An aspartate on a helix of the olive (Olea europaea subsp. europaea) Membrin-11-like protein is the site's most distinctive residue, hydrogen-bonded to both side chain and backbone in the starting nanobody's CDR3. Structures and outcomes alike reflect how a computation sees the interface, and none is measured.

Target: MATGGGGNLSELYSNSKRLLLKTRDALERLERLEYKSSSVSSSLSTSNGVVSGTSDDPSIVIRRDIIQIQSLCSDMDRLWRSIAAKSQRDLWKIKVKQVAEEVDSLKASLDKYVSRHQ

Starting nanobody: QVQLVESGGGLVQAGGSLRLSCAASGRTSDILGMGWFRQAQGKEREFVATILISLDTAYYTNSVKGRFTISRDDATNTVYLQMNSLKPEDTAIYYCAATVVLSVMNSYKPSAYNYWGQGTQVTVSS

Predicted structure:
């Protein structure tokens, strides 16, 4: 058993929300660049915009972070079930479920982005 | 495959400092956790510190808090362990470890890590 380090439910939740925000911001930035490329292509009419495929492709980082959020959710799932007080257990169940739904939404958005650029 | 190469071990007097480095190479884009374990002679490998790469959040075993600091250079995929105020009981082989997904609750277990370095000896004389 670890004698130090974070792992309590509140800390895991805070970290999951921080990573969700970071990931959402990165995905929005990625989608903004797509919009700019499409707009430029429309303006040039005869030149196709080059699909961004640079060495700094952020989609890899976004997917990695989504996977980490899913791991945090799994940890939180194990913790809230062991809470003795029913009202606290019910509260945390809802909070963890909301994180899981947010990460599923981000994953779906990333999957659509990746599909559009294949 | 990920390869981990430790460096920076050696002999130091009690109260002294050492800085360990672990350079990761290969397919490193999948790595979400990197950390350090140590094994003293006749003992089992024990957790020292790990870092959650996505947030740069560090976790430590209690006996090293305040003395050791784990950090990461994102550009070089290198993790460092700054060890200050070293004690003879810190003497051990120090191993770098990496995992594709870090379970924070299980981060103290060697079985949570997919890749391991060959180790570097740290010896603290009294």
């Amino acid at each position: 058993m670890a004698t130090g380090g974070g792992g309590n439910l509140s800390e895991l939740y805070s970290n999951s929300k921080r990573l969700l925000l970071k990931t959402r911001d990165a995905l929005e930035r990625l989608e903004r660049l797509e919009y700019k490329s499409s707009s430029v292509s429309s303006s040039l009419s005869t030149s196709n915009g080059v699909v961004s495929g640079t060495s700094d492709d952020p989609s890899i980082v976004i997917r990695r972070d989504i996977i980490q959020i899913q791991s945090l959710c799994s940890d939180m799932d194990r913790l809230w079930r062991s809470i003795a007080a029913k009202s606290q257990r019910d509260l945390w169940k809802i909070k963890v479920k909301q994180v899981a739904e947010e990460v599923d939404s981000l994953k779906a958005s990333l999957d659509k982005y990746v599909s559009r650029h294949q | 495959q990920v390869q981990l190469v430790e460096s920076g071990g050696g002999l130091v007097q009690a109260g002294g400092s050492l800085r360990l480095s672990c350079a990761a190479s290969g397919r490193t884009s999948d790595i979400l956790g990197m950390g350090w374990f140590r094994q003293a002679q006749g003992k089992e490998r024990e957790f020292v510190a790990t870092i959650l790469i996505s947030l740069d959040t560090a976790y430590y075993t209690n006996s090293v808090k305040g003395r050791f600091t784990i950090s990461r250079d994102d550009a070089t995929n290198t993790v460092y362990l700054q060890m200050n105020s070293l004690k003879p009981e810190d003497t051990a082989i120090y191993y770098c470890a990496a995992t594709v997904v870090l379970s924070v609750m299980n981060s103290y277990k060697p079985s949570a890590y997919n890749y391991w370095g060959q180790g570097t000896q740290v010896t603290v004389s009294s």

Numbered sequentially along each chain, without an antibody scheme, that aspartate is the target's Asp75. Every change is made in the nanobody and compared with the working design, the best so far.

## Val104 to Trp

Changing Val104 to Trp in CDR3 gives a poorer predicted binder. Valine rests against target Leu12 while its backbone hydrogen-bonds to Asp75. The tryptophan design has no reliable placement, perhaps because an indole is too bulky where the main chain approaches so closely.

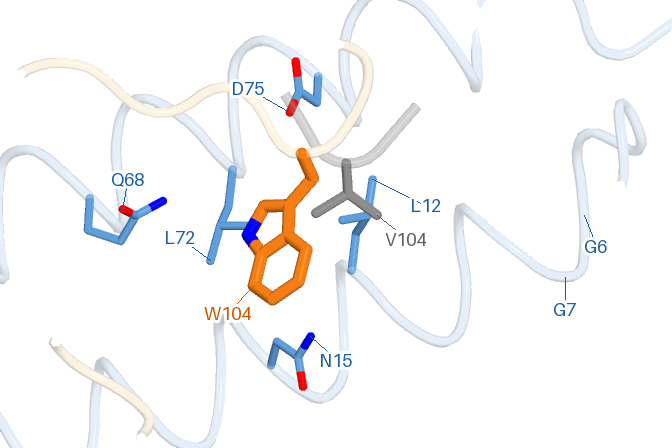
Val104 to Trp, with the old side chain gray, the new one orange, and target residues including Leu12 and Asp75 blue. These views use one predicted model apiece and draw its polar contacts as dashes; the text goes by what most predictions agree on, which may be fewer bonds.

## Leu55 to Tyr

Leu55 to Tyr, in CDR2, underperforms in silico. Leucine lies against Asn15, Arg18 and Leu19 on a target helix, whereas tyrosine leaves the pose uncertain. This patch may suit a compact aliphatic group better than a long, rigid ring.

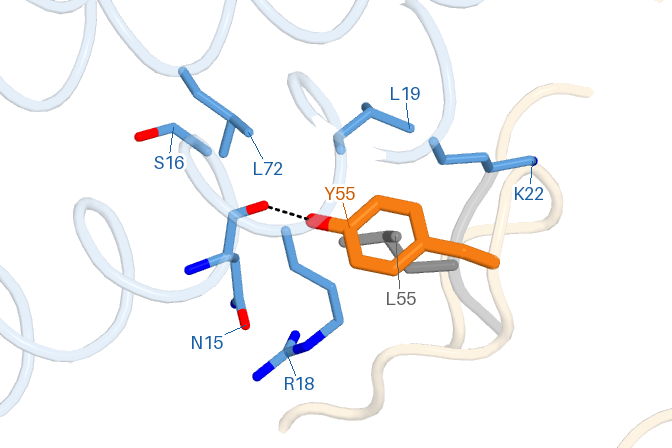
Leu55 to Tyr beside target Asn15, Arg18 and Leu19.

## Leu102 to Ile

Leu102 to Ile, in CDR3, ranks about level and is not kept. The backbone holds its hydrogen bond to target Ser71 but loses the one to Gln68. The pose shifts, and among other rearrangements, binder Ser54 and Leu55 replace Leu52 against Gln68. Gains and losses seem to cancel.

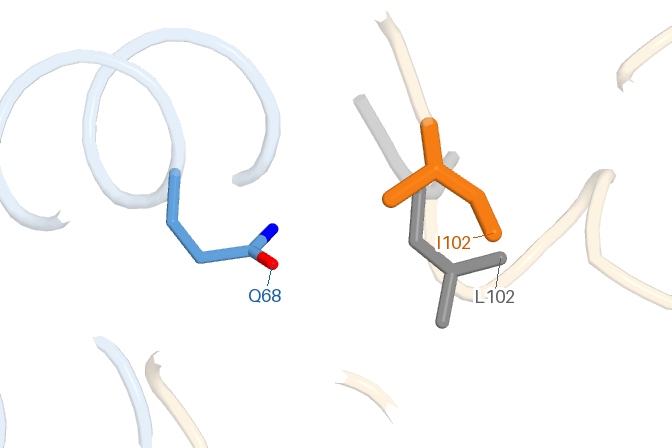
Leu102 to Ile next to target Gln68.

## Tyr59 to Pro

With Tyr59 to Pro in CDR2, the design comes out behind in the prediction. Tyrosine hydrogen-bonds to target Asn15, and no convincing pose emerges with proline. Proline lacks the hydroxyl and restricts the backbone, and either could be responsible.

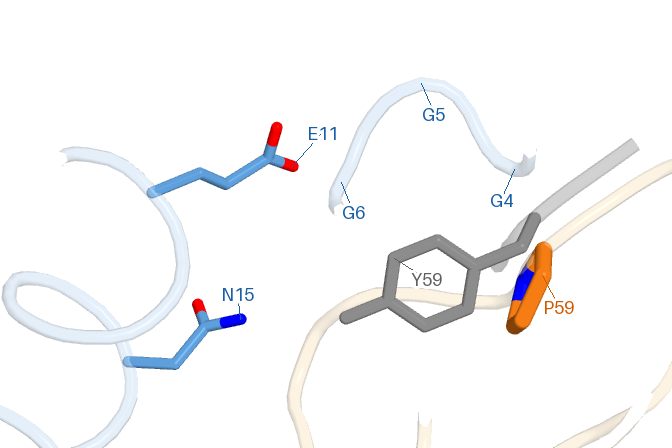
Tyr59 to Pro near target Glu11 and Asn15.

## Leu32 to Val

Leu32 to Val, in CDR1, makes little difference to the ranking, so leucine stays. Leucine touches target Arg64 and Gln68, while the shorter valine keeps only Arg64. A new hydrogen bond from binder Ser54 to Arg64 may compensate.

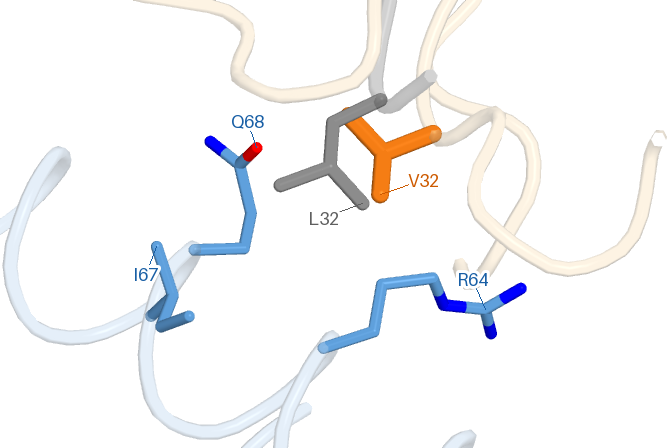
Leu32 to Val with target Arg64, Ile67 and Gln68.

## Tyr108 to Met

Tyr108 to Met, in CDR3, roughly ties with the working design and is set aside. Tyrosine grazes target Met1, and methionine finds no lasting partner. As the pose moves, binder Ser54 gains packing against target Asp65 and Gln68, while losses include Tyr59's bond to target Asn15.

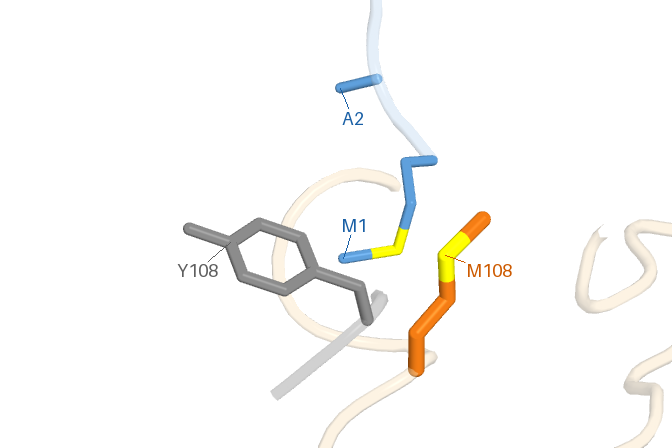
Tyr108 to Met near target Met1 and Ala2.

## Tyr59 to Met

Tyr59 to Met ranks lower. The hydrogen bond to target Asn15 gives way to a poorly defined complex. Methionine lacks proline's backbone restriction, so the two results together suggest that tyrosine's ring or hydroxyl is useful here.

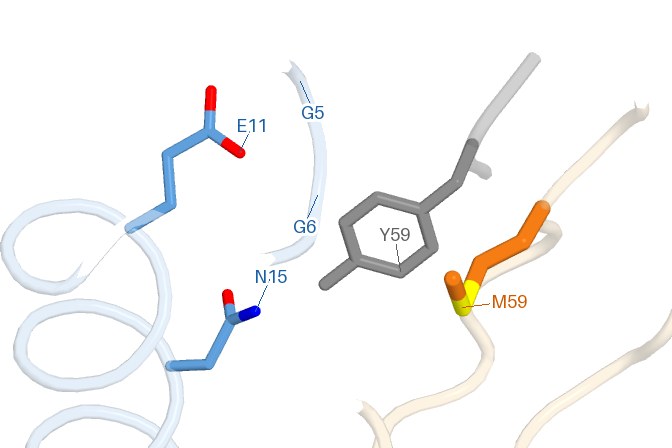
Tyr59 to Met alongside target Glu11 and Asn15.

## Ser103 to His

Ser103 to His, in CDR3, outperforms the working design in silico and is carried forward. Serine hydrogen-bonds to target Asp75, whereas histidine both bonds to and leans on Ser71. The imidazole probably helps by adding packing surface while staying polar enough for this face of the helix.

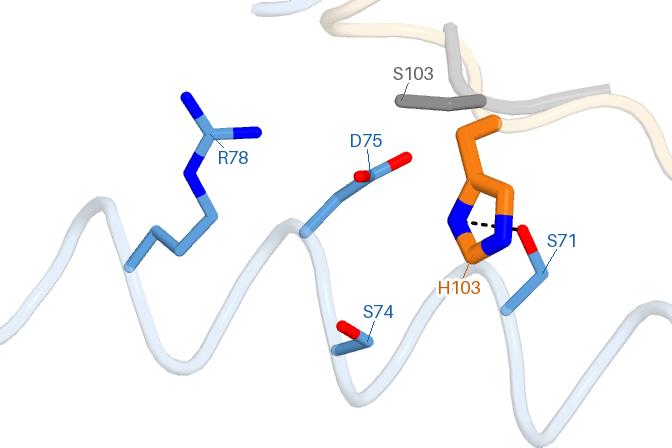
Ser103 to His among target Ser71, Ser74, Asp75 and Arg78.

## Ile53 to Tyr

On the new working design, Ile53 to Tyr in CDR2 is expected to reduce affinity. Isoleucine has no persistent contact with the target, yet the tyrosine design cannot be placed with confidence. The contacts do not explain this, though isoleucine may support the loop's shape.

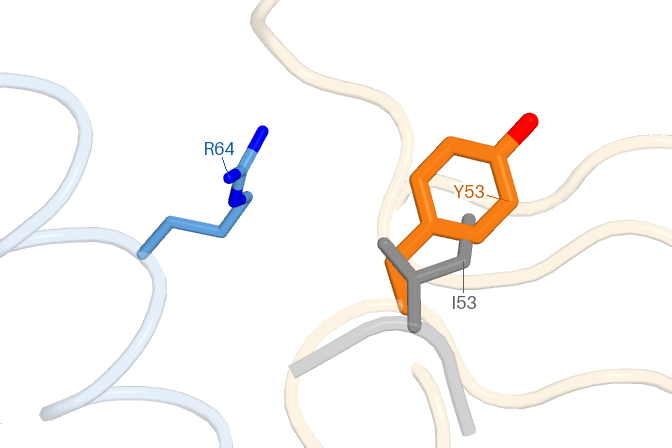
Ile53 to Tyr with target Arg64.

## Leu32 to Arg

Leu32 to Arg comes out far behind in the prediction. Leucine sits against target Arg64 and Gln68, and arginine yields no dependable pose. Since valine was tolerated, the likely trouble is a long, positively charged side chain beside the target's own arginine.

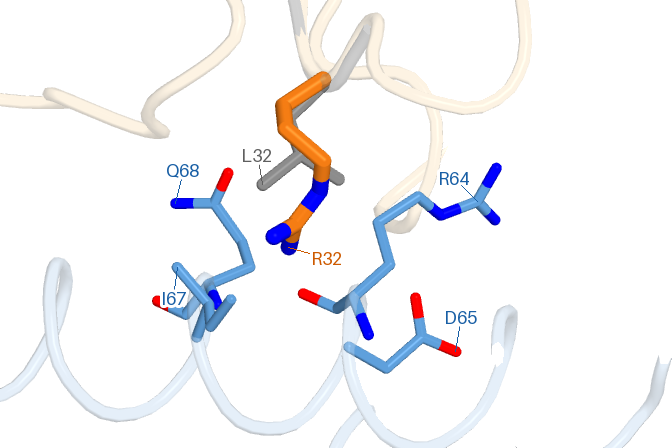
Leu32 to Arg, laid onto the earlier design's pose, near target Arg64, Asp65 and Gln68.

## Thr57 to Gln

The ranking is essentially unchanged by Thr57 to Gln in CDR2, and threonine is retained. Threonine only brushes target Asn15 and Arg18, while glutamine reaches far enough to hydrogen-bond to Arg18. A bond between such flexible side chains may barely repay the cost of ordering them.

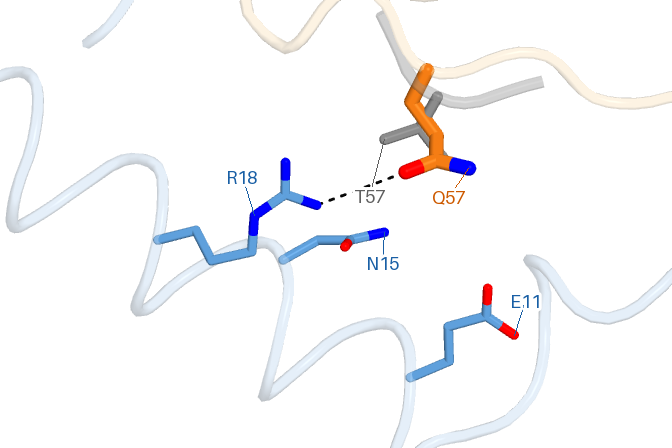
Thr57 to Gln beside target Glu11, Asn15 and Arg18.

## Ser54 to His

Ser54 to His, in CDR2, makes a much poorer predicted binder. Serine nestles against target Leu19 and hydrogen-bonds to Asp65, with its backbone bonded to Lys22. With histidine the pose is unresolved, plausibly because a ring crowds this spot between helices.

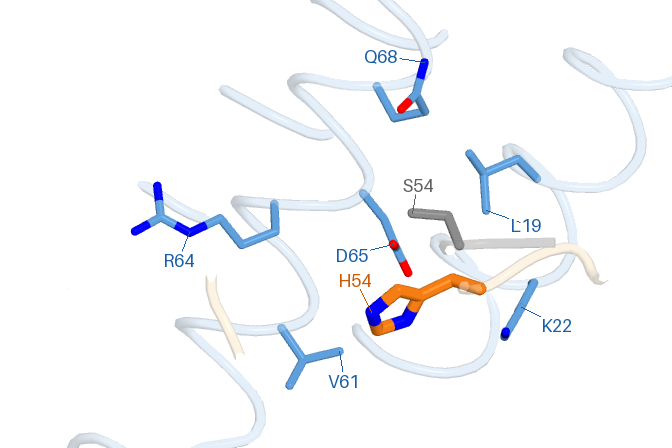
Ser54 to His amid target Leu19, Lys22 and Asp65.

## Met105 to Leu

Met105 to Leu, in CDR3, is expected to enhance affinity, and it joins His103 in the working design. Like methionine, leucine touches target Asp75 and Leu79 and bonds to Asp75 through its backbone, but it also meets Gly7 and Arg78. Its branched, less flexible shape may fill this surface better.

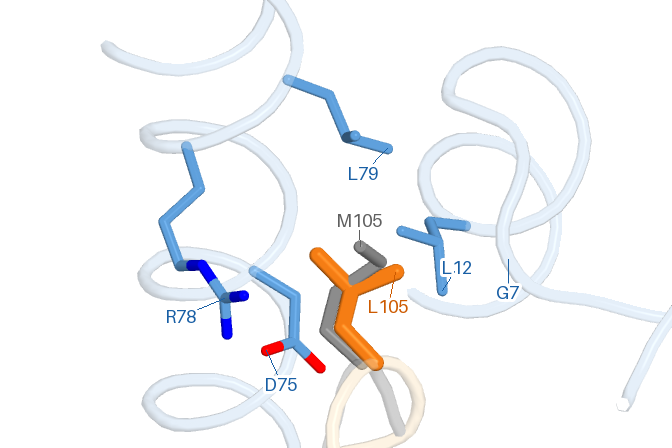
Met105 to Leu with target Gly7, Asp75, Arg78 and Leu79.

## Ser54 to Gln

Ser54 to Gln underperforms in silico. Glutamine keeps serine's packing against target Leu19 and its bonds to Lys22 and Asp65, so the contacts offer no explanation. Taken with histidine, the result suggests that small size matters here.

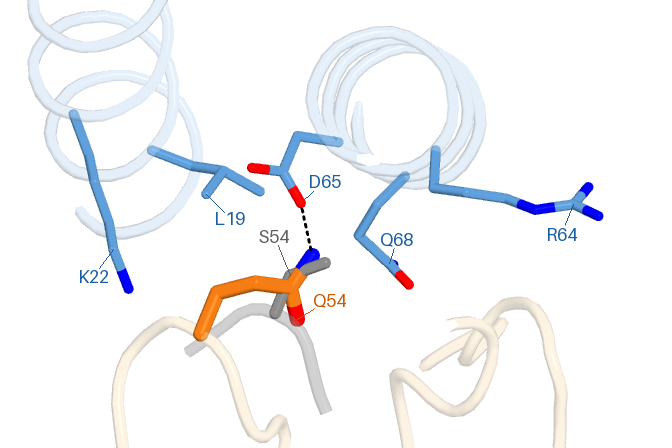
Ser54 to Gln near target Leu19, Lys22 and Asp65.

## Leu102 to Phe

Leu102 to Phe comes out far ahead in the prediction and is adopted. The backbone keeps its hydrogen bond to target Gln68 and gives up the one to Ser71. Binder His103 gains packing and a hydrogen bond with target Asp75, while binder Leu32 leaves Gln68. The ring gains no packing of its own, so it may act indirectly, by settling CDR3 in a way the aliphatic leucine and isoleucine do not.

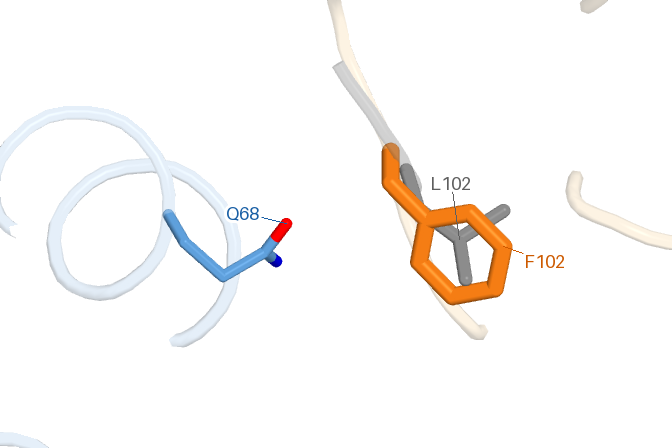
Leu102 to Phe beside target Gln68.

## Val104 to Ser

Val104 to Ser ranks far lower. The backbone bond to target Asp75 survives, but the packing against Leu12 disappears. Binder Leu105 and Asn106 also lose target Arg78, although Phe102 and His103 gain bonds to Ser71. With tryptophan also behind, this position appears to need a modest hydrophobic group.

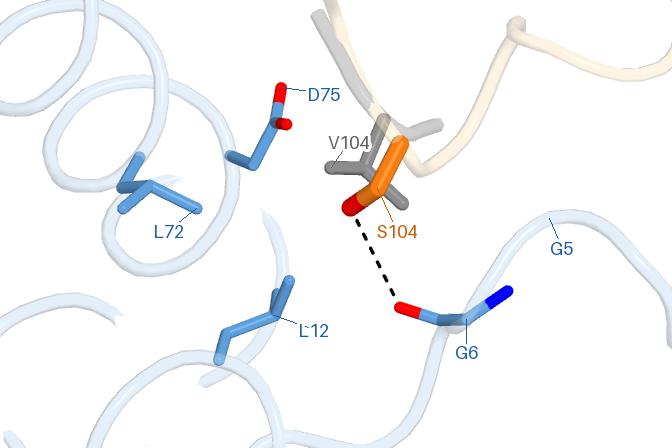
Val104 to Ser among target Leu12, Leu72 and Asp75.

## Tyr108 to Leu

Tyr108 to Leu gives a poorer predicted binder. In the working design, tyrosine now rests against target Met1, a contact leucine does not sustain. Methionine may have been tolerated earlier because the contact was then only marginal.

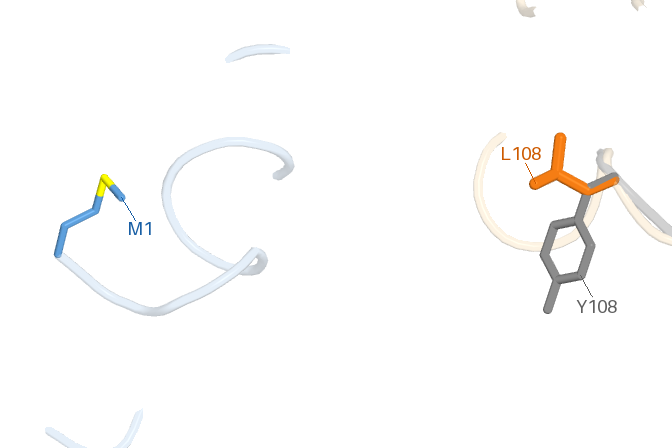
Tyr108 to Leu next to target Met1.

## What this target wants

The best design combines Ser103 to His, Met105 to Leu and Leu102 to Phe. It ranks far higher than the start, and its interface is confidently predicted.

Final nanobody: QVQLVESGGGLVQAGGSLRLSCAASGRTSDILGMGWFRQAQGKEREFVATILISLDTAYYTNSVKGRFTISRDDATNTVYLQMNSLKPEDTAIYYCAATVVFHVLNSYKPSAYNYWGQGTQVTVSS

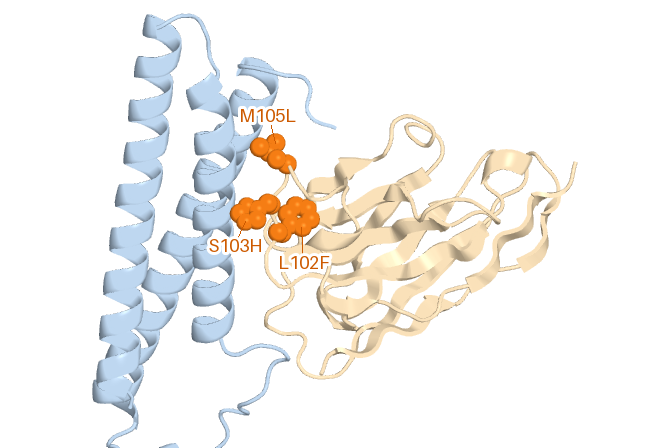
The final complex, with the target pale blue, the binder pale orange and the side chains that differ from the start as orange spheres.

The predictions favor a CDR3 whose backbone hydrogen-bonds to target Gln68 and Asp75. Along it, they prefer phenylalanine at 102, a polar ring at 103 for target Ser71 and Asp75, a small hydrophobe at 104 for Leu12, and leucine at 105 for Arg78 and Leu79. Binder Asn106, never varied, bonds to target Arg78, and Tyr108 covers target Met1.

In the other loops, they favor a small serine at 54 between target Leu19, Lys22 and Asp65, leucine at 55 against Asn15, Arg18 and Leu19, and an aliphatic residue at 32 beside Arg64. Binder Leu52, also untested, lies against target Gln68. The nanobody's Ile53 and Tyr59 rank above the replacements tried, although neither holds a steady contact in the final complex.

The predictions disfavor extra bulk at binder positions 54, 55 and 104, a polar serine at 104, and a positive charge at 32. An added hydrogen bond alone need not raise the ranking, and the predicted gains all come from refitting side chains where CDR3's backbone already meets the helix.